# Editing a minibinder against a molybdopterin synthase sulfur carrier subunit

The target is the molybdopterin synthase sulfur carrier subunit from Actinomycetes.

Target sequence: MGGPQPELSGTSPASVPGGGQVTVRYWAAARAAAGVESDRFDVGPGTTLDVLLKQVRDRHADRPRLADVVGVCSVLVGDRPVGAHDPTEVEVRAGDTVELLPPFAGG

Starting binder sequence: DNNFLSESELAEIFKYLLFYIVRYLRRASIKVIKIFKKIFERLLRDYPKYRETIVEVLEQMIEEKERAAQ

In silico complex, binder last:
């Protein structure tokens, strides 16, 4: 009975209801550091911005400048600016777009 | 002159302008985005560090749309 992959019965959580993808978009210096304009990441319910940003750094582990730039970016999740909020407390949801904007000059 | 805003307050205002640009202006046509780039290049002459980033984001946005149209 492995046909339709009803895998919620204790196998992979990859098909967890509410899952899906988040798009991360890189602007200006963040784009230069990433070498791409965007990435897609699989996310499940309860995924936090902190976890997502770790996935960004891990996917681009060969680009140490990106990790530095991400650490100083302003972040927009959906229509919501993150500001000074703790990334471990900021939820990202399937279908969200996350914008990474480097600080203004010398930032 | 009453410069009412500190450097940190100016950075905050321009950060929110940039959020608006990437969230909403990105949906406009290439022609409209190019017009806004010209407007911001002119209006932000007195704020060169903010202008530089805003213009760079608008240029990236135009480039993405031009590539997608090909």
């Amino acid at each position: 009975m492995g046909g339709p992959q009803p895998e919620l019965s204790g196998t992979s959580p990859a098909s967890v209801p509410g899952g899906g993808q988040v798009t991360v978009r890189y602007w200006a210096a963040a784009r230069a550091a990433a070498g791409v304009e965007s990435d897609r990441f699989d996310v499940g319910p309860g995924t936090t911005l902190d976890v997502l940003l770790k996935q960004v750094r891990d996917r681009h582990a060969d680009r140490p400048r990106l990790a530095d730039v991400v650490g100083v970016c302003s972040v927009l999740v959906g229509d919501r600016p993150v500001g000074a909020h703790d990334p471990t407390e900021v939820e990202v949801r399937a279908g969200d777009t996350v914008e990474l904007l480097p600080p203004f000059a010398g930032g | 002159d009453n410069n009412f805003l500190s450097e940190s307050e100016l950075a905050e205002i321009f950060k929110y302008l940039l959020f608006y640009i990437v969230r909403y202006l990105r949906r406009a046509s290439i022609k409209v985005i190019k017009i806004f780039k010209k407007i911001f290049e002119r209006l932000l002459r007195d704020y060169p560090k903010y202008r530089e980033t805003i213009v760079e984001v608008l240029e990236q946005m135009i480039e993405e749309k031009e590539r997608a149209a090909q």

Every structure here is a computed model, and every binding outcome is a prediction drawn from it rather than a measurement.

1. Predicted affinity following V57->A, in the binder's third helix, turns out lower than that of the starting design, which remains the parent. V57 rests against the target's W27, whereas alanine only grazes W27 and A28, and the binder's K49 also loses its contact with target A105. Removing two methyl groups probably leaves the tryptophan ring less well covered.

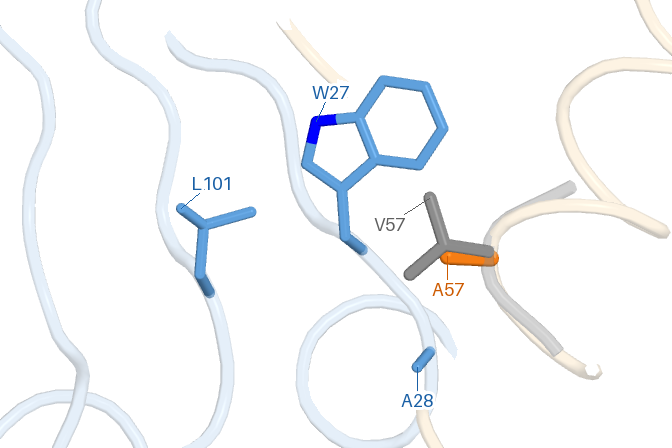
V57->A, with the old side chain in gray, the new one in orange, and target W27, A28 and L101 in blue. Here and below, any dashes link polar atoms that lie close in one sampled model; the text goes by what most predictions agree on, which may be fewer bonds.

2. For the Y50->H variant, also in helix 3, modelled affinity falls relative to the parent. Histidine still meets the target's F104, as tyrosine does, but the neighbouring binder residue K49 lets go of target A105. A smaller, more polar ring may be a poorer partner for this loop phenylalanine. Y50 stays.

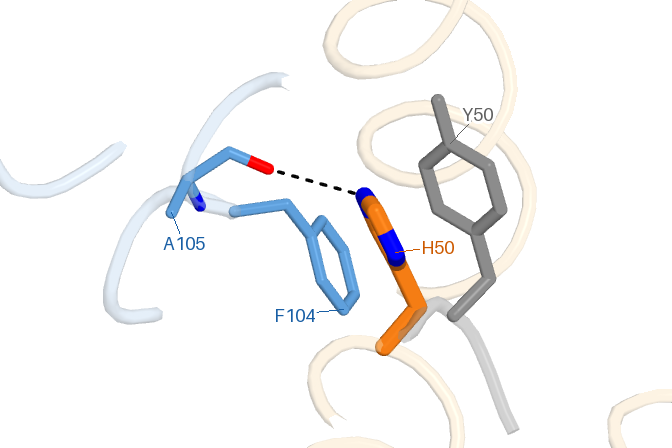
Y50->H beside target F104 and A105.

3. In the prediction, Q60->F in helix 3 appears to compromise binding severely. Q60 hydrogen-bonds to the target backbone at Y26 and A28 while lying against W27 and R31. With phenylalanine the binder cannot be placed reliably, so there are no new contacts to interpret. The ring has no way to replace the amide's hydrogen bonds, which is the likely cost, and the edit is dropped.

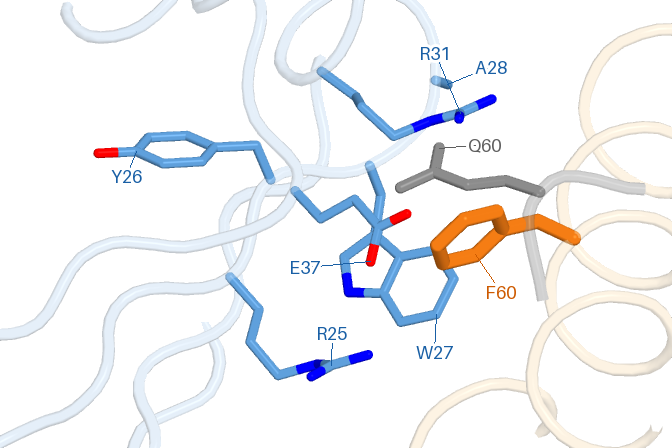
Q60->F with target Y26, W27, A28 and R31.

4. Should A11->Y in helix 1 be made along with Y50->W and E56->L in helix 3, recognition of the target is expected to deteriorate. Y11 makes fuller contact with target F104 than alanine does, W50 keeps the tyrosine's contact with the same ring, and L56 only brushes target A28, where glutamate sits snugly. More aromatic surface around F104 does not carry this combination, though the loss cannot be assigned to any one edit. None is kept.

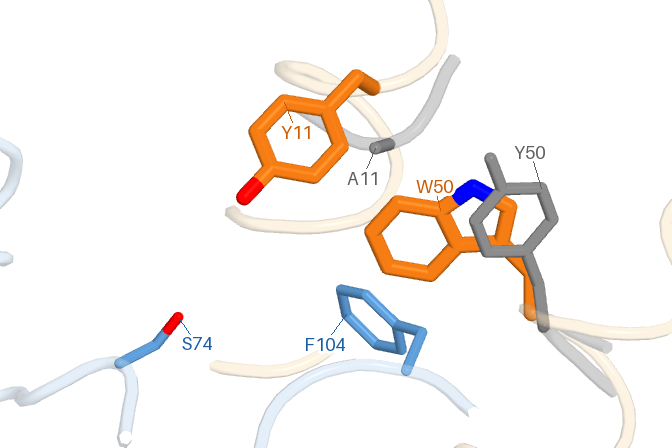
Y50->W and A11->Y with target S74 and F104.

5. If T53->I, Q60->Y and E64->R are made in helix 3, the binder is predicted to bind far worse. I53 meets target F104 just as threonine does. Y60 stays against target W27 and R31, but exchanges the backbone hydrogen bonds for one to E37. R64 removes a like-charge pairing with target E37 only to create another with R25, and the binder's E63 loses its salt bridge to target R31. The disturbed polar network is a plausible cause, but the edits are not separated. The parent stands.

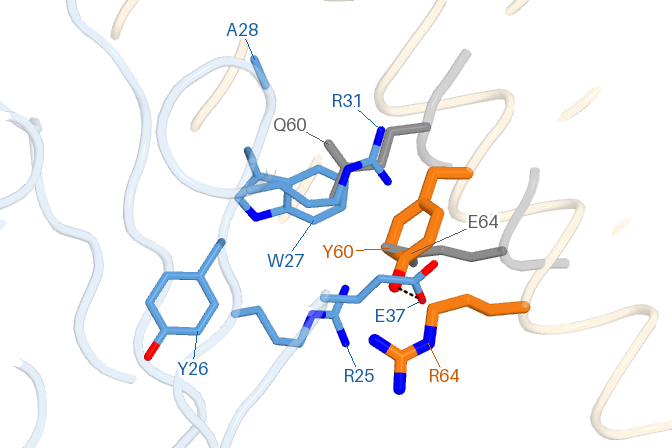
Q60->Y and E64->R among target R25, Y26, A28, R31 and E37.

6. Computed affinity following E56->Y in helix 3, with the parent as reference, decreases. Both glutamate and tyrosine lie against the target's loop residue A28, so the contacts do not explain the difference. E56 is retained.

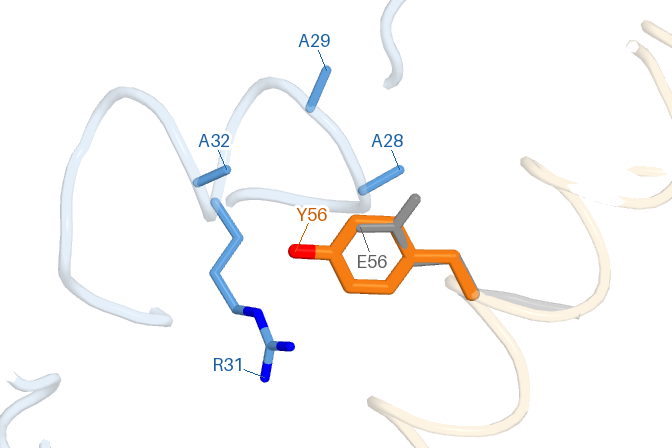
E56->Y near target A28, A29, R31 and A32, with the old binder laid onto the new pose.

7. Predicted affinity following R26->D in helix 1, with T53->V and V57->L in helix 3, turns out much lower. Locally the changes look reasonable: R26 sits against target W27 and the like-charged R25, while D26 forms a salt bridge with R25. V53 adds target P102 to its F104 contact, L57 stays on W27, and binder K15 reaches F104. However, binder positions 22 and 26 both lose W27. Uncovering that ring may outweigh the new charge pair, though no single edit can be blamed. All three are discarded.

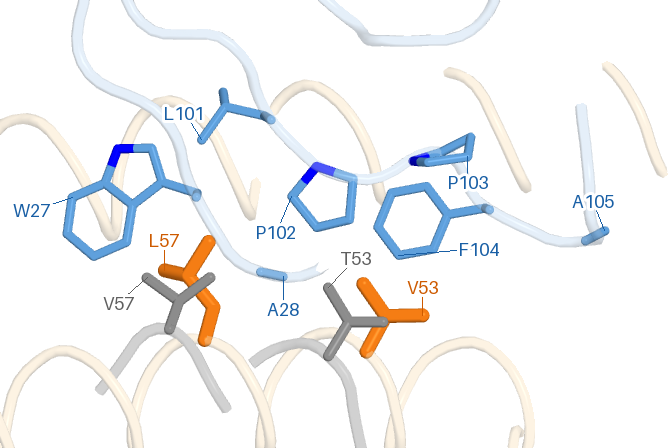
V57->L and T53->V with target W27, A28, P102 and F104.

8. For the R23->Y variant in helix 1, expected affinity stays about level with the parent. Arginine lies along target L76, G78 and D79 and hydrogen-bonds to the G78 backbone, while tyrosine keeps only the D79 contact. This suggests that the arginine's extra contacts are worth little on balance, or that the ring makes up for them. The parent keeps R23.

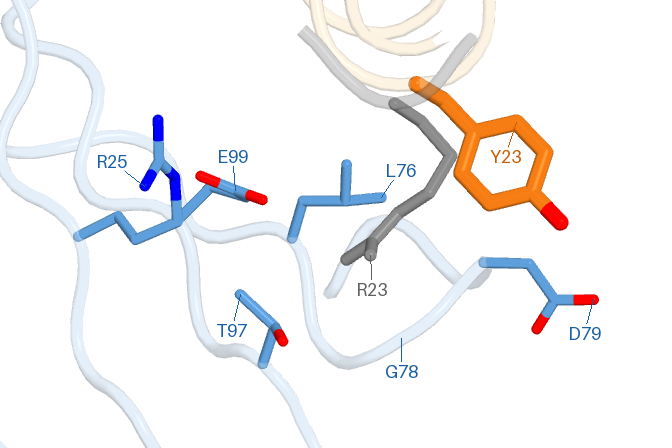
R23->Y beside target L76, G78 and D79.

9. In the model, V22->Y in helix 1 appears to weaken binding greatly. Valine fits among target W27, E99 and L101. Tyrosine keeps the first two, reaches L76 and hydrogen-bonds to E99, but gives up L101. Although binder T53 gains target P102, binder F19 loses S74 and L101, and binder R26 loses R25. The large ring probably props the helix away from the target's strands, at a cost that a hydrogen bond cannot repay. V22 stays.

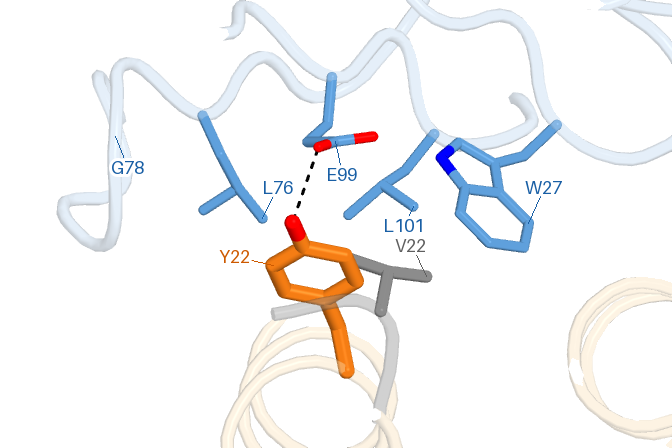
V22->Y among target W27, L76, E99 and L101.

10. Should A11->D be made in helix 1, recognition of the target is predicted to improve. Aspartate, like alanine, only skims target F104, and the one new contact is elsewhere, between binder K49 and F104. The added charge may help position nearby side chains, but the contacts at position 11 itself do not account for the gain. This design becomes the parent.

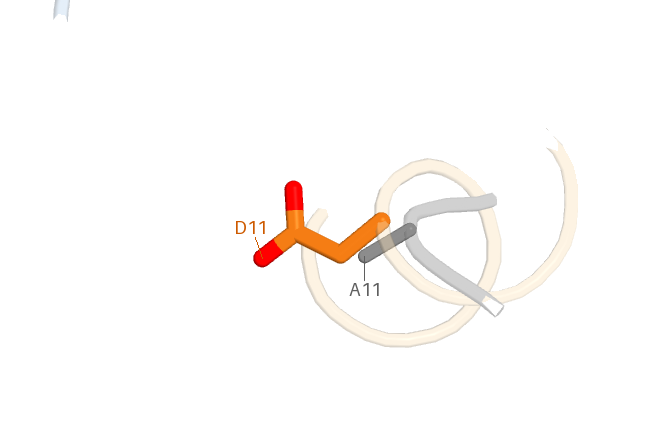
A11->D, with no target residue near enough to be drawn.

11. If K15->Q is made in helix 1, the binder is expected to bind the target better. Lysine simply leans on target S74. Glutamine hydrogen-bonds to S74 and to the backbone of P102 and F104, and also lies against F104. Around it, binder D11 settles onto target F104 and A105, and binder K49 gains a hydrogen bond to the F104 backbone. An amide can both donate and accept hydrogen bonds, which probably suits the exposed backbone of the target's C-terminal loop. Q15 joins D11 in the parent.

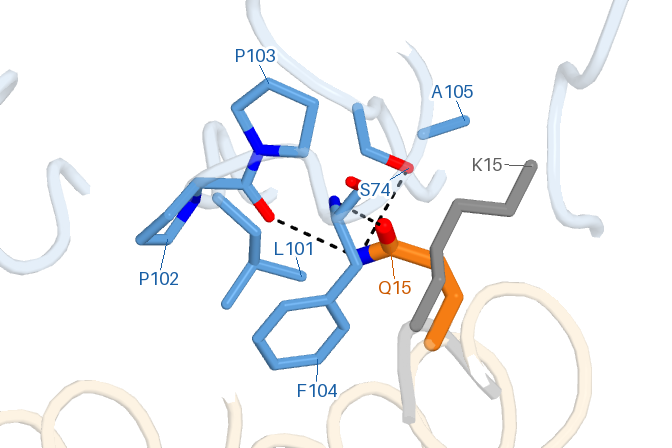
K15->Q with target S74, P102, P103, F104 and A105.

12. Modelled affinity following F19->I and R26->K in helix 1, with E64->S in helix 3, increases over the parent. I19 keeps target L76 and P81 and trades L101 for S74. K26 leaves target W27 and the like-charged R25 to form salt bridges with D79 and E99 and a hydrogen bond to the G78 backbone. S64 replaces an acid next to target E37 with a hydrogen bond to it. Elsewhere, binder Q15 gains target P103, V22 gains L76, T53 loses P102, and R23 swaps its salt bridge with D79 for a backbone hydrogen bond. Relief of two repulsions is an attractive explanation, but the credit belongs to the set, and all three edits are carried forward.

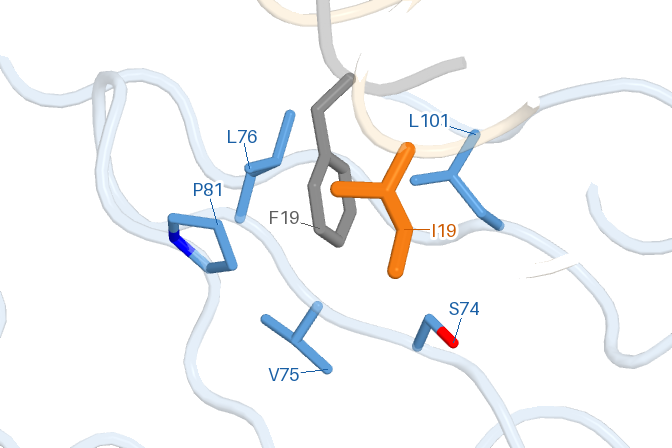
F19->I with target S74, L76, P81 and L101.

13. Computed affinity following V57->T in helix 3 turns out essentially unchanged. Threonine has nearly the same branched shape as valine and holds the same contact with target W27. Taken with the loss on alanine, this suggests that filling the space matters more here than being strictly nonpolar. The parent keeps V57.

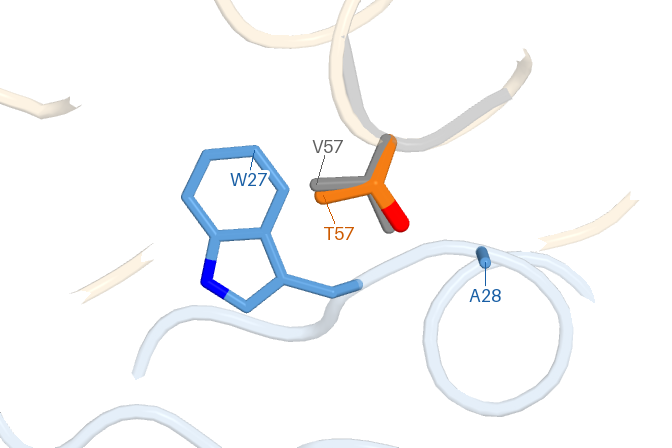
V57->T beside target W27 and A28.

14. For the M61->I variant in helix 3, predicted affinity falls below the parent's. Both side chains touch target W27, and the differences appear over on helix 1. Binder I19 and R23 lose target L76, R23 picks up P81, and K26 loses its hydrogen bond to the G78 backbone. A branched residue in place of the flexible methionine may shift how the helices sit on the target. M61 stays.

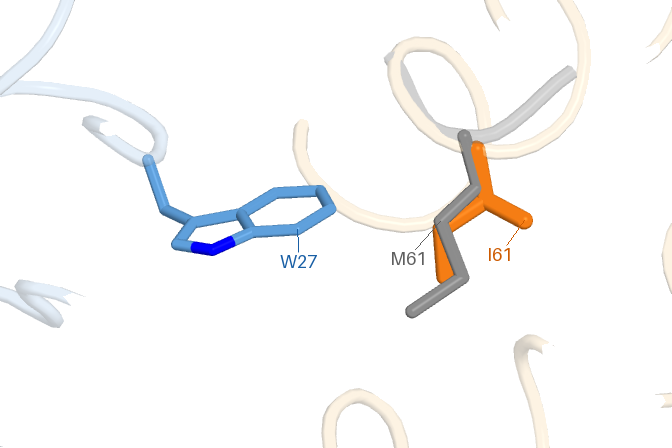
M61->I next to target W27.

15. By prediction, E56->N in helix 3 appears to be neutral. Asparagine rests on target A28 as glutamate does, so the negative charge seems dispensable at this position. The parent is unchanged.

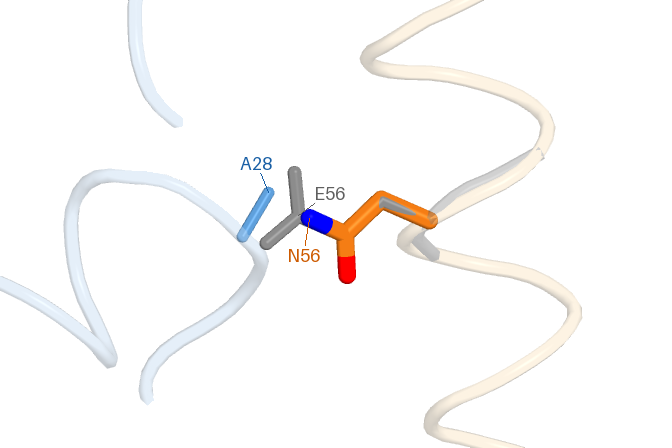
E56->N next to target A28.

16. Should E56->V be made instead, recognition of the target is expected to continue much as before. Valine preserves the contact with target A28, and binder I19 and V22 lose L76 without evident cost. Position 56 seems to accept both polar and nonpolar side chains of modest size, which hints that bulk is the trouble with tyrosine. E56 remains in the parent.

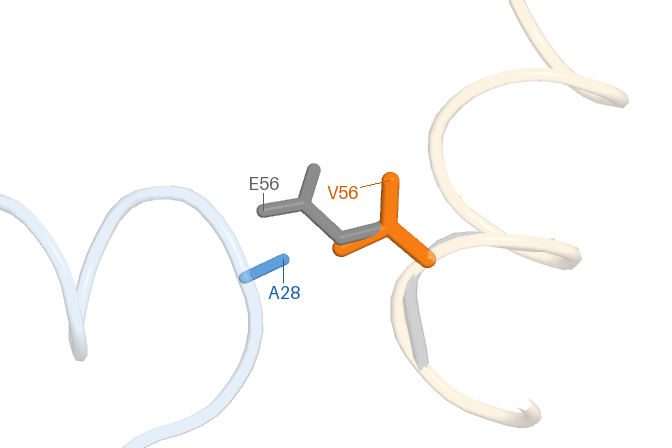
E56->V next to target A28.

17. If F14->S in helix 1 is made with V57->K and Q60->N in helix 3, the binder is predicted to bind far worse. It adopts a different pose: position 14 moves from target F104 to W27, position 57 leaves W27 for a salt bridge with E99, and N60 holds no stable contact in place of the glutamine's backbone hydrogen bonds. Changing three anchoring residues together probably undoes the original binding mode, though their separate shares are unknown. These edits are dropped.

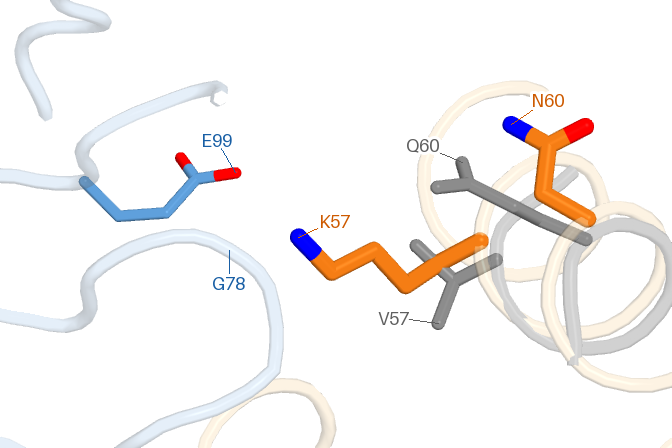
Q60->N and V57->K with target G78 and E99, the old binder laid onto the new pose.

The best overall is design 12, which carries A11->D, K15->Q, F19->I, R26->K and E64->S. It is predicted to bind far better than the starting design, and its interface is modelled with confidence.

Final binder sequence: DNNFLSESELDEIFQYLLIYIVRYLKRASIKVIKIFKKIFERLLRDYPKYRETIVEVLEQMIESKERAAQ

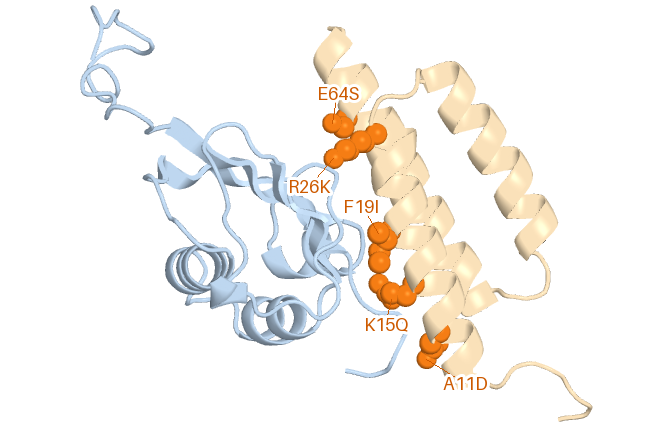
The final complex, with the target in pale blue, the binder in pale orange, and side chains that differ from the start as orange spheres.

The predictions favor a binder that fits closely around two target aromatics, W27 and F104. Binder V22, V57 and M61 cover W27, with a compact side chain preferred at 22, valine or threonine at 57, and methionine over isoleucine at 61. Binder F14, L18, K49, Y50 and T53 surround F104, with tyrosine preferred to histidine at 50 and aspartate to alanine at nearby 11. Binder I19 lies across target S74, L76 and P81.

They also favor polar side chains that reach the target's backbone, notably glutamine at 15 for P102 and F104, and glutamine at 60 for Y26 and A28. Around the edge, the favored design offers K26 to target D79 and E99, E63 to R31, and a neutral S64 to E37, although I19, K26 and S64 are supported only as a group. Binder positions 23 and 56 allow some variation.

What the predictions disfavor is a bulky aromatic at binder position 22, 56 or 60, a side chain as small as alanine at 57, and combinations that gain a salt bridge or hydrogen bond while giving up the packing around target W27 or the backbone hydrogen bonds of binder Q60.